# Substitutions in a nanobody against flagellar protein FliT

The target is flagellar protein FliT from Clostridiaceae: MNIKEVKILKSHLIEYKDATLDLIKALEEDNIDKLDPLLEKRQDLINHIESQEYDNEIFKDLCTNLNIIPLQSKLSTMLNEKKSEVKEEIDKLVELKSASKSYNKRFSVDSIYFNKKI

The starting nanobody, numbered sequentially along its chain, is: QWQLVESGGGLVQAGGSLRLSCTASGFTLSDFLVGWYRQTAGNEREWVAFIISESYSNYADSVKGRFTISRDNAKNTVYLQMNSLKPEDTAVYYCATDDLNQPSFDLDDDYWGQGTPVTVSS

All structures and outcomes here are computed predictions about the binding interface, not measurements.

## p.Leu100Thr

Binder Leu100, in CDR3, rests against target Asn65. Is p.Leu100Thr a gain, a loss or neutral for binding?

A predicted loss, so the starting design remains the current lead. Thr100 only grazes target Lys10, Ile14 and Leu66, and binder Asp99 loses its backbone hydrogen bond to Lys10. The shorter, polar side chain probably fills this space less well.

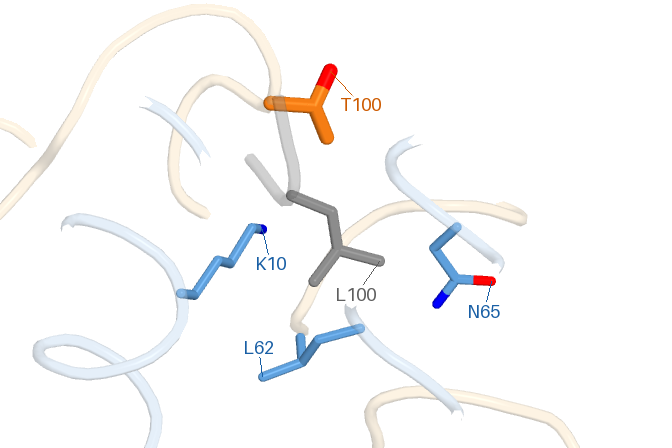
Binder p.Leu100Thr, with the old side chain gray, the new one orange, and target Lys10, Leu62 and Asn65 blue. These views use one predicted model apiece and draw its polar contacts as dashes; the discussion ignores those that don't recur across predictions.

## p.Gln102Thr

Binder Gln102, in CDR3, hydrogen-bonds through its backbone to target Lys10. How does p.Gln102Thr alter the interaction?

The modelled interaction is essentially unaltered, and the substitution is not kept. Threonine makes the same bond, presumably because a backbone contact depends little on the side chain.

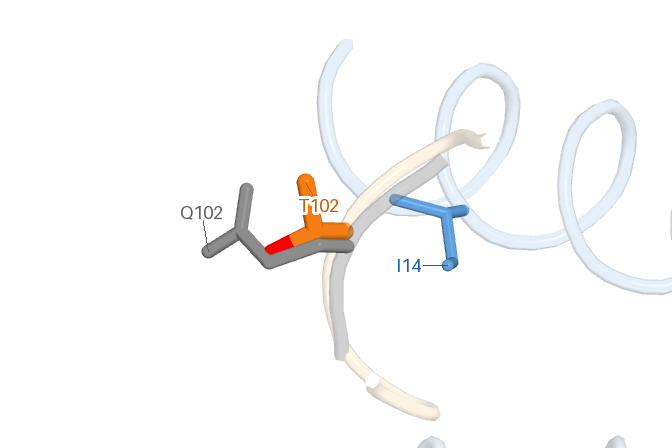
Binder p.Gln102Thr beside target Ile14.

## p.Ser53Arg, p.Asp99Asn, p.Leu100Phe and p.Ser104Pro

Binder Ser53, in CDR2, hydrogen-bonds to target Asp61. In CDR3, Leu100 meets target Asn65, while the Asp99 and Ser104 backbones bond to target Lys10 and Ser11, respectively. What is the binding outcome of replacing all four?

A large predicted reduction, so the current lead stands. The binder cannot be placed reliably, leaving no contacts to explain the result.

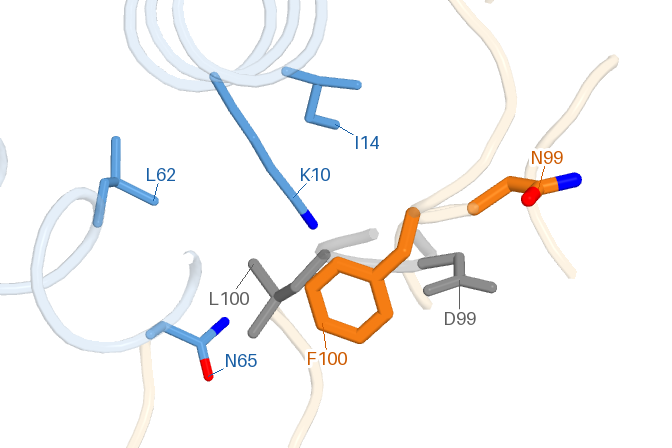
Binder p.Leu100Phe and p.Asp99Asn with target Lys10, Ile14, Leu62 and Asn65.

## p.Asn101Gln

Binder Asn101, in CDR3, only brushes target Ile14, Lys17 and Leu66. Would p.Asn101Gln count as affinity-maturing?

Yes, it matures predicted affinity, and this design becomes the current lead. Gln101 hydrogen-bonds to target Lys17 and the backbone of target Asn65, although binder Phe105 loses contact with target Ile8. The extra methylene likely brings the amide within reach of both partners.

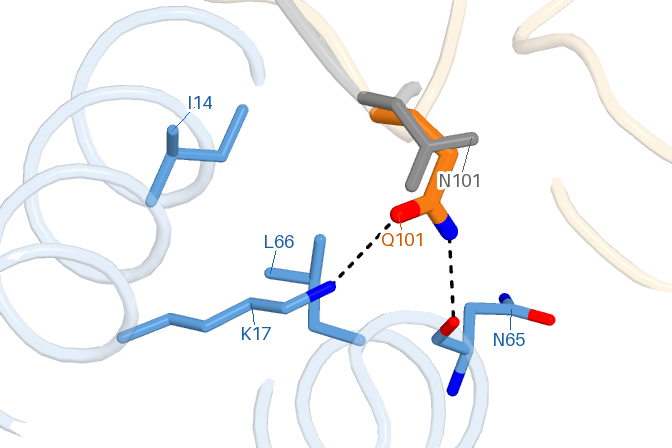
Binder p.Asn101Gln with target Ile14, Lys17, Asn65 and Leu66.

## p.Gln102Arg

Binder Gln102 still bonds to target Lys10 through its backbone. Is p.Gln102Arg an upgrade?

No, more of a predicted sidegrade, and the current lead is unchanged. Arginine preserves the bond, as threonine does, suggesting a tolerant position.

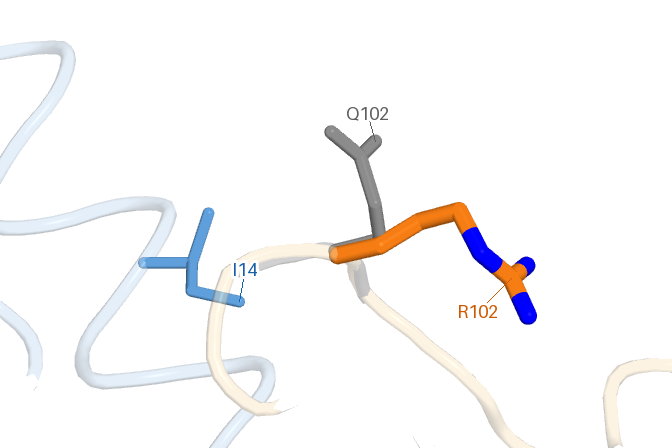
Binder p.Gln102Arg beside target Ile14.

## p.Leu33Trp, p.Asp99Glu and p.Pro103Asn

Binder Leu33, in CDR1, touches target Ile3. In CDR3, the Asp99 backbone bonds to target Lys10 and Pro103 lies against target Ile14. Do these substitutions affect binding?

They seem to: predicted binding weakens sharply, and none is kept. No dependable binding arrangement emerges, so the cause is unresolved.

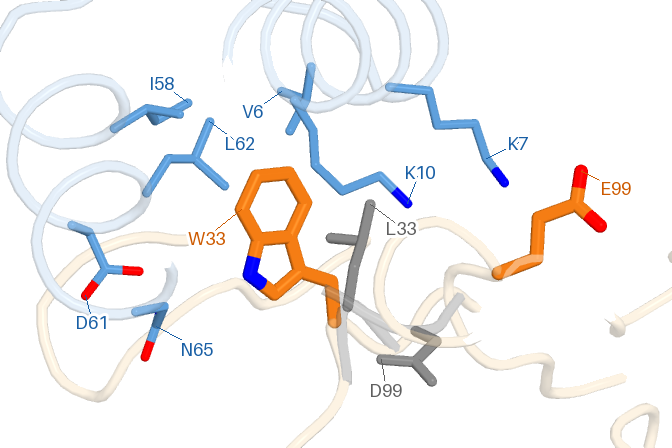
Binder p.Leu33Trp and p.Asp99Glu, overlaid on the earlier pose, with target Val6, Lys7, Lys10, Ile58, Asp61, Leu62 and Asn65.

## p.Phe50Val, p.Ile52Leu, p.Gln101Tyr and p.Asp110Lys

In CDR2, Phe50 covers target Asn2, Ile3, Val6 and Ile58, and Ile52 meets target Leu62. In CDR3, Gln101 bonds to target Lys17 and Asn65, and Asp110 forms a salt bridge with target Lys7. Is this set a gain, a loss or neutral?

A large predicted loss, and the set is dropped. The binder's placement is uncertain. Lysine at 110 could repel target Lys7, but its effect is not isolated.

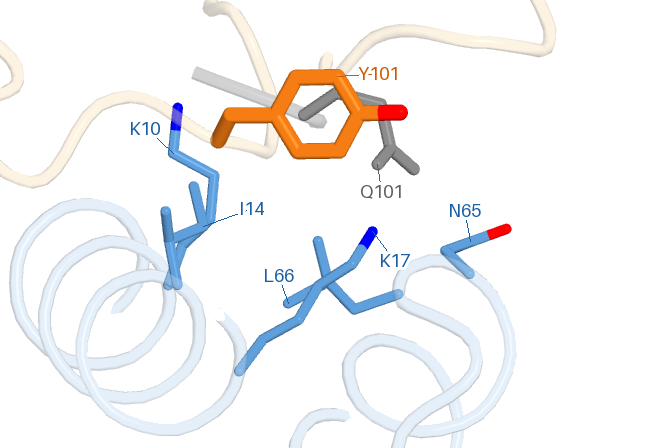
Binder p.Gln101Tyr, overlaid on the earlier pose, with target Lys10, Ile14, Lys17, Asn65 and Leu66.

## p.Glu54Gly

Binder Glu54, in CDR2, has no consistent partner on the target. How does p.Glu54Gly alter the interaction?

Its computed strength is about the same, so the current lead stays. Gly54 also lacks a partner. Binder Ser53 gains a hydrogen bond to target Asn65 while binder Asp98 loses its salt bridge to target Lys7, changes that may offset each other.

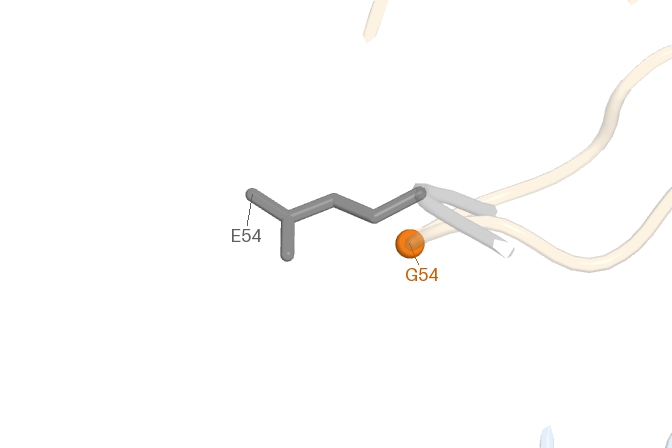
Binder p.Glu54Gly, with no target residue near enough to draw.

## p.Leu33Thr, p.Gly35Ala, p.Ile52Trp and p.Leu100Val

In CDR1, Leu33 rests on target Ile3, which Gly35 just skims. Binder Ile52 and Leu100 meet target Leu62 and Asn65, respectively. What is the binding outcome of these substitutions?

A steep predicted reduction, and none carries forward. The binder shifts, with Trp52 against target Val6, Ile58, Asp61 and Leu62, and Val100 against target Val6, Lys7 and Lys10. Binder Thr33 and Ala35 scarcely reach target Ile3, framework Tyr37 loses it, and binder Phe50 leaves target Val6 and Ile58. The new contacts apparently cannot make up for the disturbed hydrophobic patch.

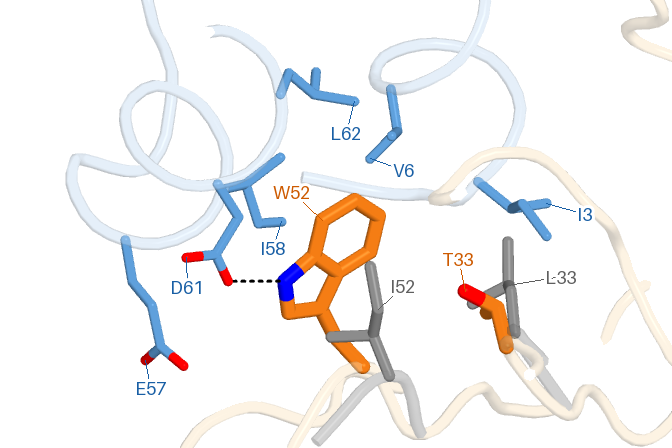
Binder p.Ile52Trp and p.Leu33Thr, with the old binder overlaid on the new pose, near target Ile3, Val6, Glu57, Ile58, Asp61 and Leu62.

## p.Asp99Arg, p.Gln101Ala and p.Ser104Asp

Binder Asp99 hydrogen-bonds to target Lys10, binder Gln101 to target Lys17 and Asn65, and binder Ser104 to target Lys10 and Ser11. Would replacing them this way mature affinity?

No, it badly erodes predicted affinity, and the current lead holds. The modelled complex is too uncertain to read. Losing the Gln101 amide and putting arginine near a target lysine are both plausible costs.

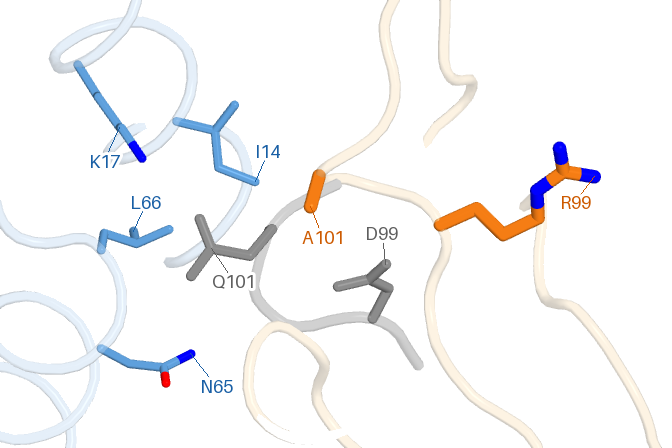
Binder p.Gln101Ala and p.Asp99Arg with target Ile14, Lys17, Asn65 and Leu66.

## p.Leu100Pro

Binder Leu100 sits against target Asn65. Is p.Leu100Pro an upgrade?

No, a large predicted downgrade, so leucine stays. Pro100 makes no lasting target contact. As with threonine, leucine's reach is probably missed, and proline may also constrain the loop unfavorably.

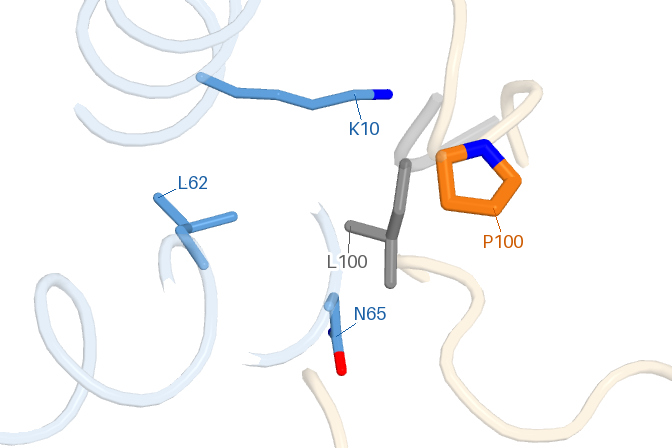
Binder p.Leu100Pro with target Lys10, Leu62 and Asn65.

## p.Phe50Tyr, p.Asp98Glu, p.Ser104Thr and p.Asp110Ser

Binder Phe50 covers the patch around target Ile3. In CDR3, Asp98 pairs with target Lys7 and Lys10, Ser104 bonds to target Lys10 and Ser11, and Asp110 pairs with target Lys7. Do these substitutions affect binding?

They seem to: expected binding weakens greatly, and all are discarded. Three are chemically conservative, but without a trustworthy placement the contacts cannot say which matter.

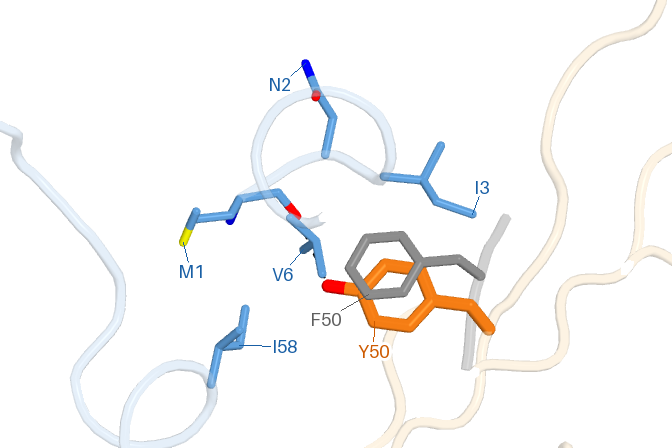
Binder p.Phe50Tyr with target Met1, Asn2, Ile3, Val6 and Ile58.

## p.Glu54Gly, p.Tyr56Ala and p.Phe105Val

Binder Tyr56, in CDR2, hydrogen-bonds to target Asp55 and lies against it, Glu57 and Ile58. Binder Glu54 and CDR3 Phe105 have no stable contacts. Is this trio a gain, a loss or neutral?

A predicted gain, and all three enter the current lead. The Gly54 and Ala56 backbones bond to target Asp61, Ala56 nestles against target Ile58 and Asp61, and Val105 meets target Lys7 and Ile8. Smaller side chains may let CDR2 settle closer. Since p.Glu54Gly alone is neutral, the gain appears to need at least one of its companions.

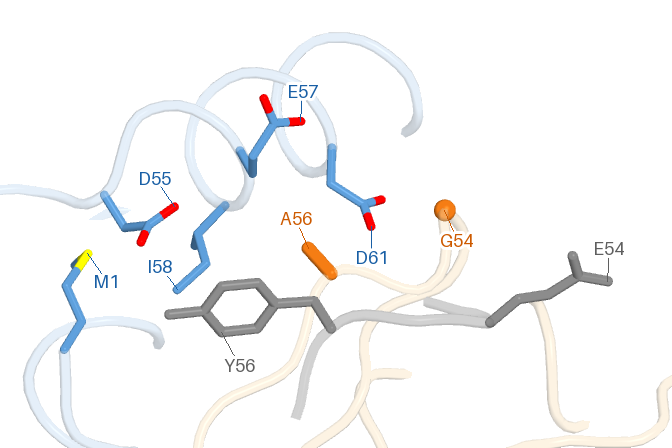
Binder p.Tyr56Ala and p.Glu54Gly with target Met1, Asp55, Glu57, Ile58 and Asp61.

## p.Ile52Gly, p.Gly54Lys, p.Gln101Phe and p.Gln102Asp

Binder Ile52 touches target Ile58, Asp61 and Leu62, and binder Gln101 bonds to target Lys17 and Asn65. The binder's Gly54 and Gln102 backbones bond to target Asp61 and Lys10, respectively. How do these substitutions alter the interaction?

It is predicted to be greatly diminished, so the current lead remains. No reliable pose results, though losing both a hydrophobic side chain and the Gln101 amide could contribute.

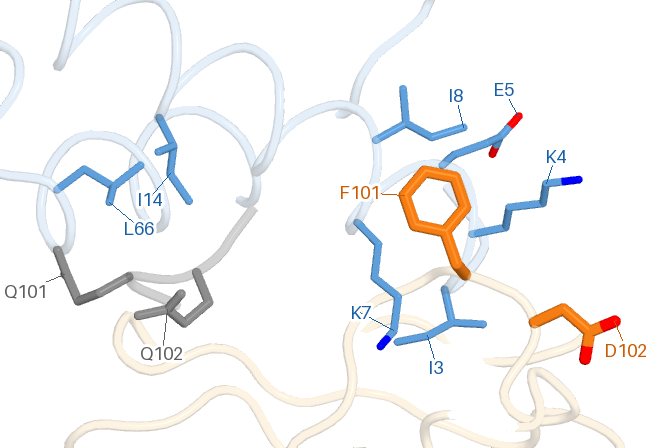
Binder p.Gln101Phe and p.Gln102Asp, overlaid on the earlier pose, with target Ile3, Lys4, Glu5, Lys7, Ile8, Ile14 and Leu66.

## p.Ala56Lys, p.Gln101Phe and p.Val105Leu

Binder Ala56 contacts target Ile58 and Asp61, binder Gln101 bonds to target Lys17 and Asn65, and binder Val105 touches target Lys7 and Ile8. What is the binding outcome here?

A large computed reduction, and nothing is kept. Lys56 forms a salt bridge with target Asp55, but binder positions 55 and 56 lose their backbone bonds to target Asp61. Phe101 lies against target Asn65 and Leu66 without hydrogen bonds, and Leu105 retains only target Ile8. The lost bonds probably outweigh the additions.

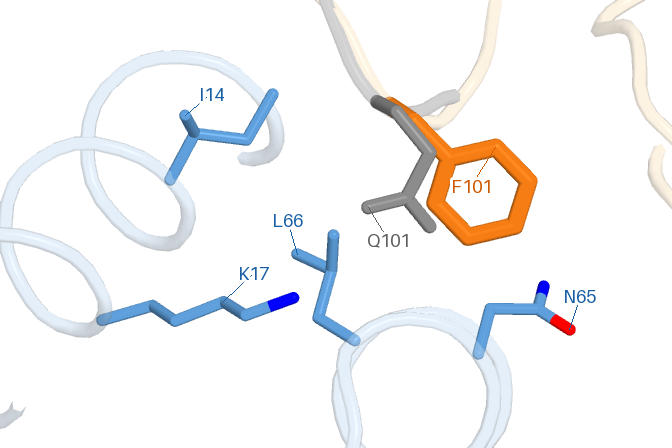
Binder p.Gln101Phe with target Ile14, Lys17, Asn65 and Leu66.

## p.Asn58Gly

Binder Asn58, in CDR2, hydrogen-bonds to the backbone of target Met1. Would p.Asn58Gly count as affinity-maturing?

No, predicted affinity stays flat, and asparagine is retained. Gly58 has no persistent contact, while binder Leu33 picks up target Lys7 and binder Phe50 picks up target Asn2. These may compensate, or a bond to the chain's end may be worth little.

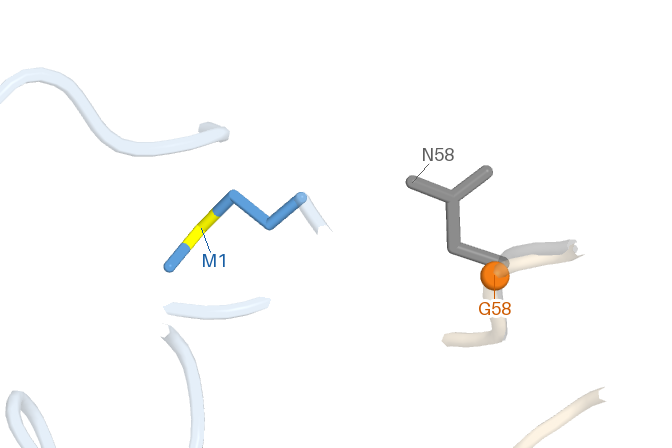
Binder p.Asn58Gly beside target Met1.

## p.Leu33Asp, p.Ser53Ala, p.Leu107Ile and p.Asp110Pro

Binder Leu33 touches target Ile3 and Val6, and binder Ser53 bonds to target Asp61 and Asn65. In CDR3, Leu107 grazes target Lys7, with which Asp110 forms a salt bridge. Is this combination an upgrade?

No, a severe predicted downgrade that leaves the current lead in place. Where the binder sits is unclear. A charge beside hydrophobic residues and the removal of polar partners could each hurt.

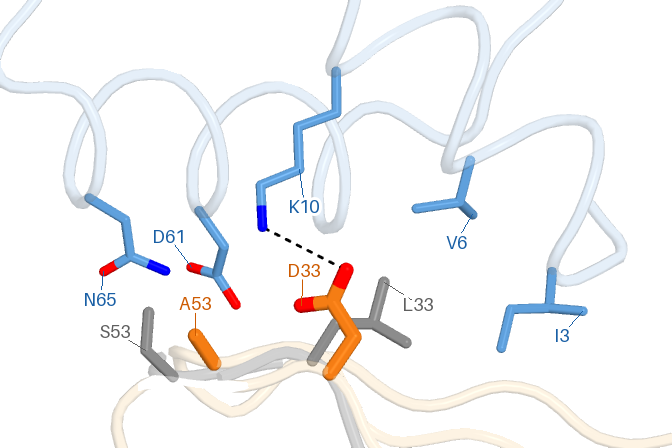
Binder p.Leu33Asp and p.Ser53Ala with target Ile3, Val6, Lys10, Asp61 and Asn65.

## p.Ser30Thr, p.Ile52Leu, p.Ser55Gly and p.Gln102Arg

Binder Ser30, in CDR1, has no regular contact, while binder Ile52 touches target Ile58, Asp61 and Leu62. The binder's Ser55 and Gln102 backbones bond to target Asp61 and Lys10, respectively. Do these substitutions affect binding?

They seem to: predicted binding improves, making this the current lead. All four positions keep their contact patterns. Elsewhere, binder Asp31 gains a hydrogen bond to target Asn65 and binder Leu33 loses target Val6. A subtle loop adjustment is possible, but the contacts single out no substitution.

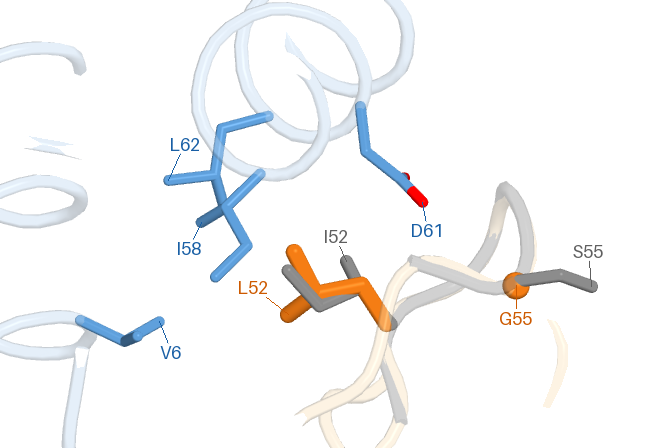
Binder p.Ile52Leu and p.Ser55Gly with target Val6, Ile58, Asp61 and Leu62.

## The substitutions carried forward

The best design, predicted to bind far better than the start, carries p.Ser30Thr, p.Ile52Leu, p.Glu54Gly, p.Ser55Gly, p.Tyr56Ala, p.Asn101Gln, p.Gln102Arg and p.Phe105Val.

Its sequence is: QWQLVESGGGLVQAGGSLRLSCTASGFTLTDFLVGWYRQTAGNEREWVAFILSGGASNYADSVKGRFTISRDNAKNTVYLQMNSLKPEDTAVYYCATDDLQRPSVDLDDDYWGQGTPVTVSS

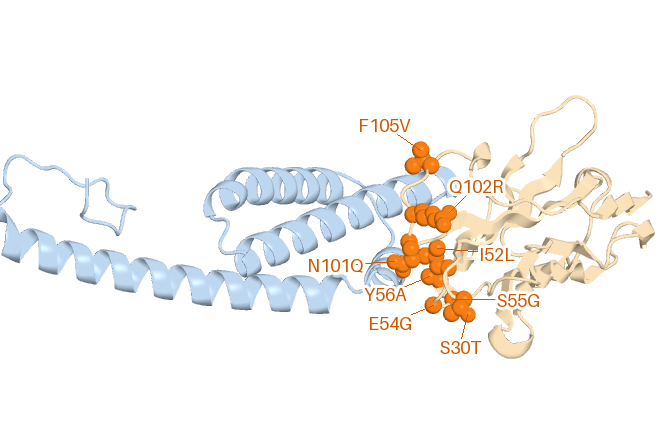
The whole final complex, with the target pale blue, the binder pale orange and side chains that differ from the start as orange spheres.

## What this target wants from a binder

The predictions favor hydrophobic cover for target Ile3, Val6, Ile58 and Leu62, supplied by binder Leu33, Tyr37, Trp47, Phe50 and Leu52. They also favor small residues at binder positions 54 to 56, whose backbones join Ser53 in hydrogen-bonding to target Asp61.

In CDR3, the best-supported choices are leucine at 100 and glutamine at 101, whose amide reaches target Lys17 and Asn65. Acidic binder residues at 98 and 110 complement target Lys7 and Lys10, while binder Pro103 and Val105 add compact nonpolar contacts. Binder position 102 accepts glutamine, threonine or arginine, and position 58 tolerates glycine.

The predictions disfavor threonine or proline at binder position 100. Designs that replace binder Leu33, Asp99, Gln101 or Asp110 also fare much worse, although each carries several substitutions, so those individual warnings are less certain.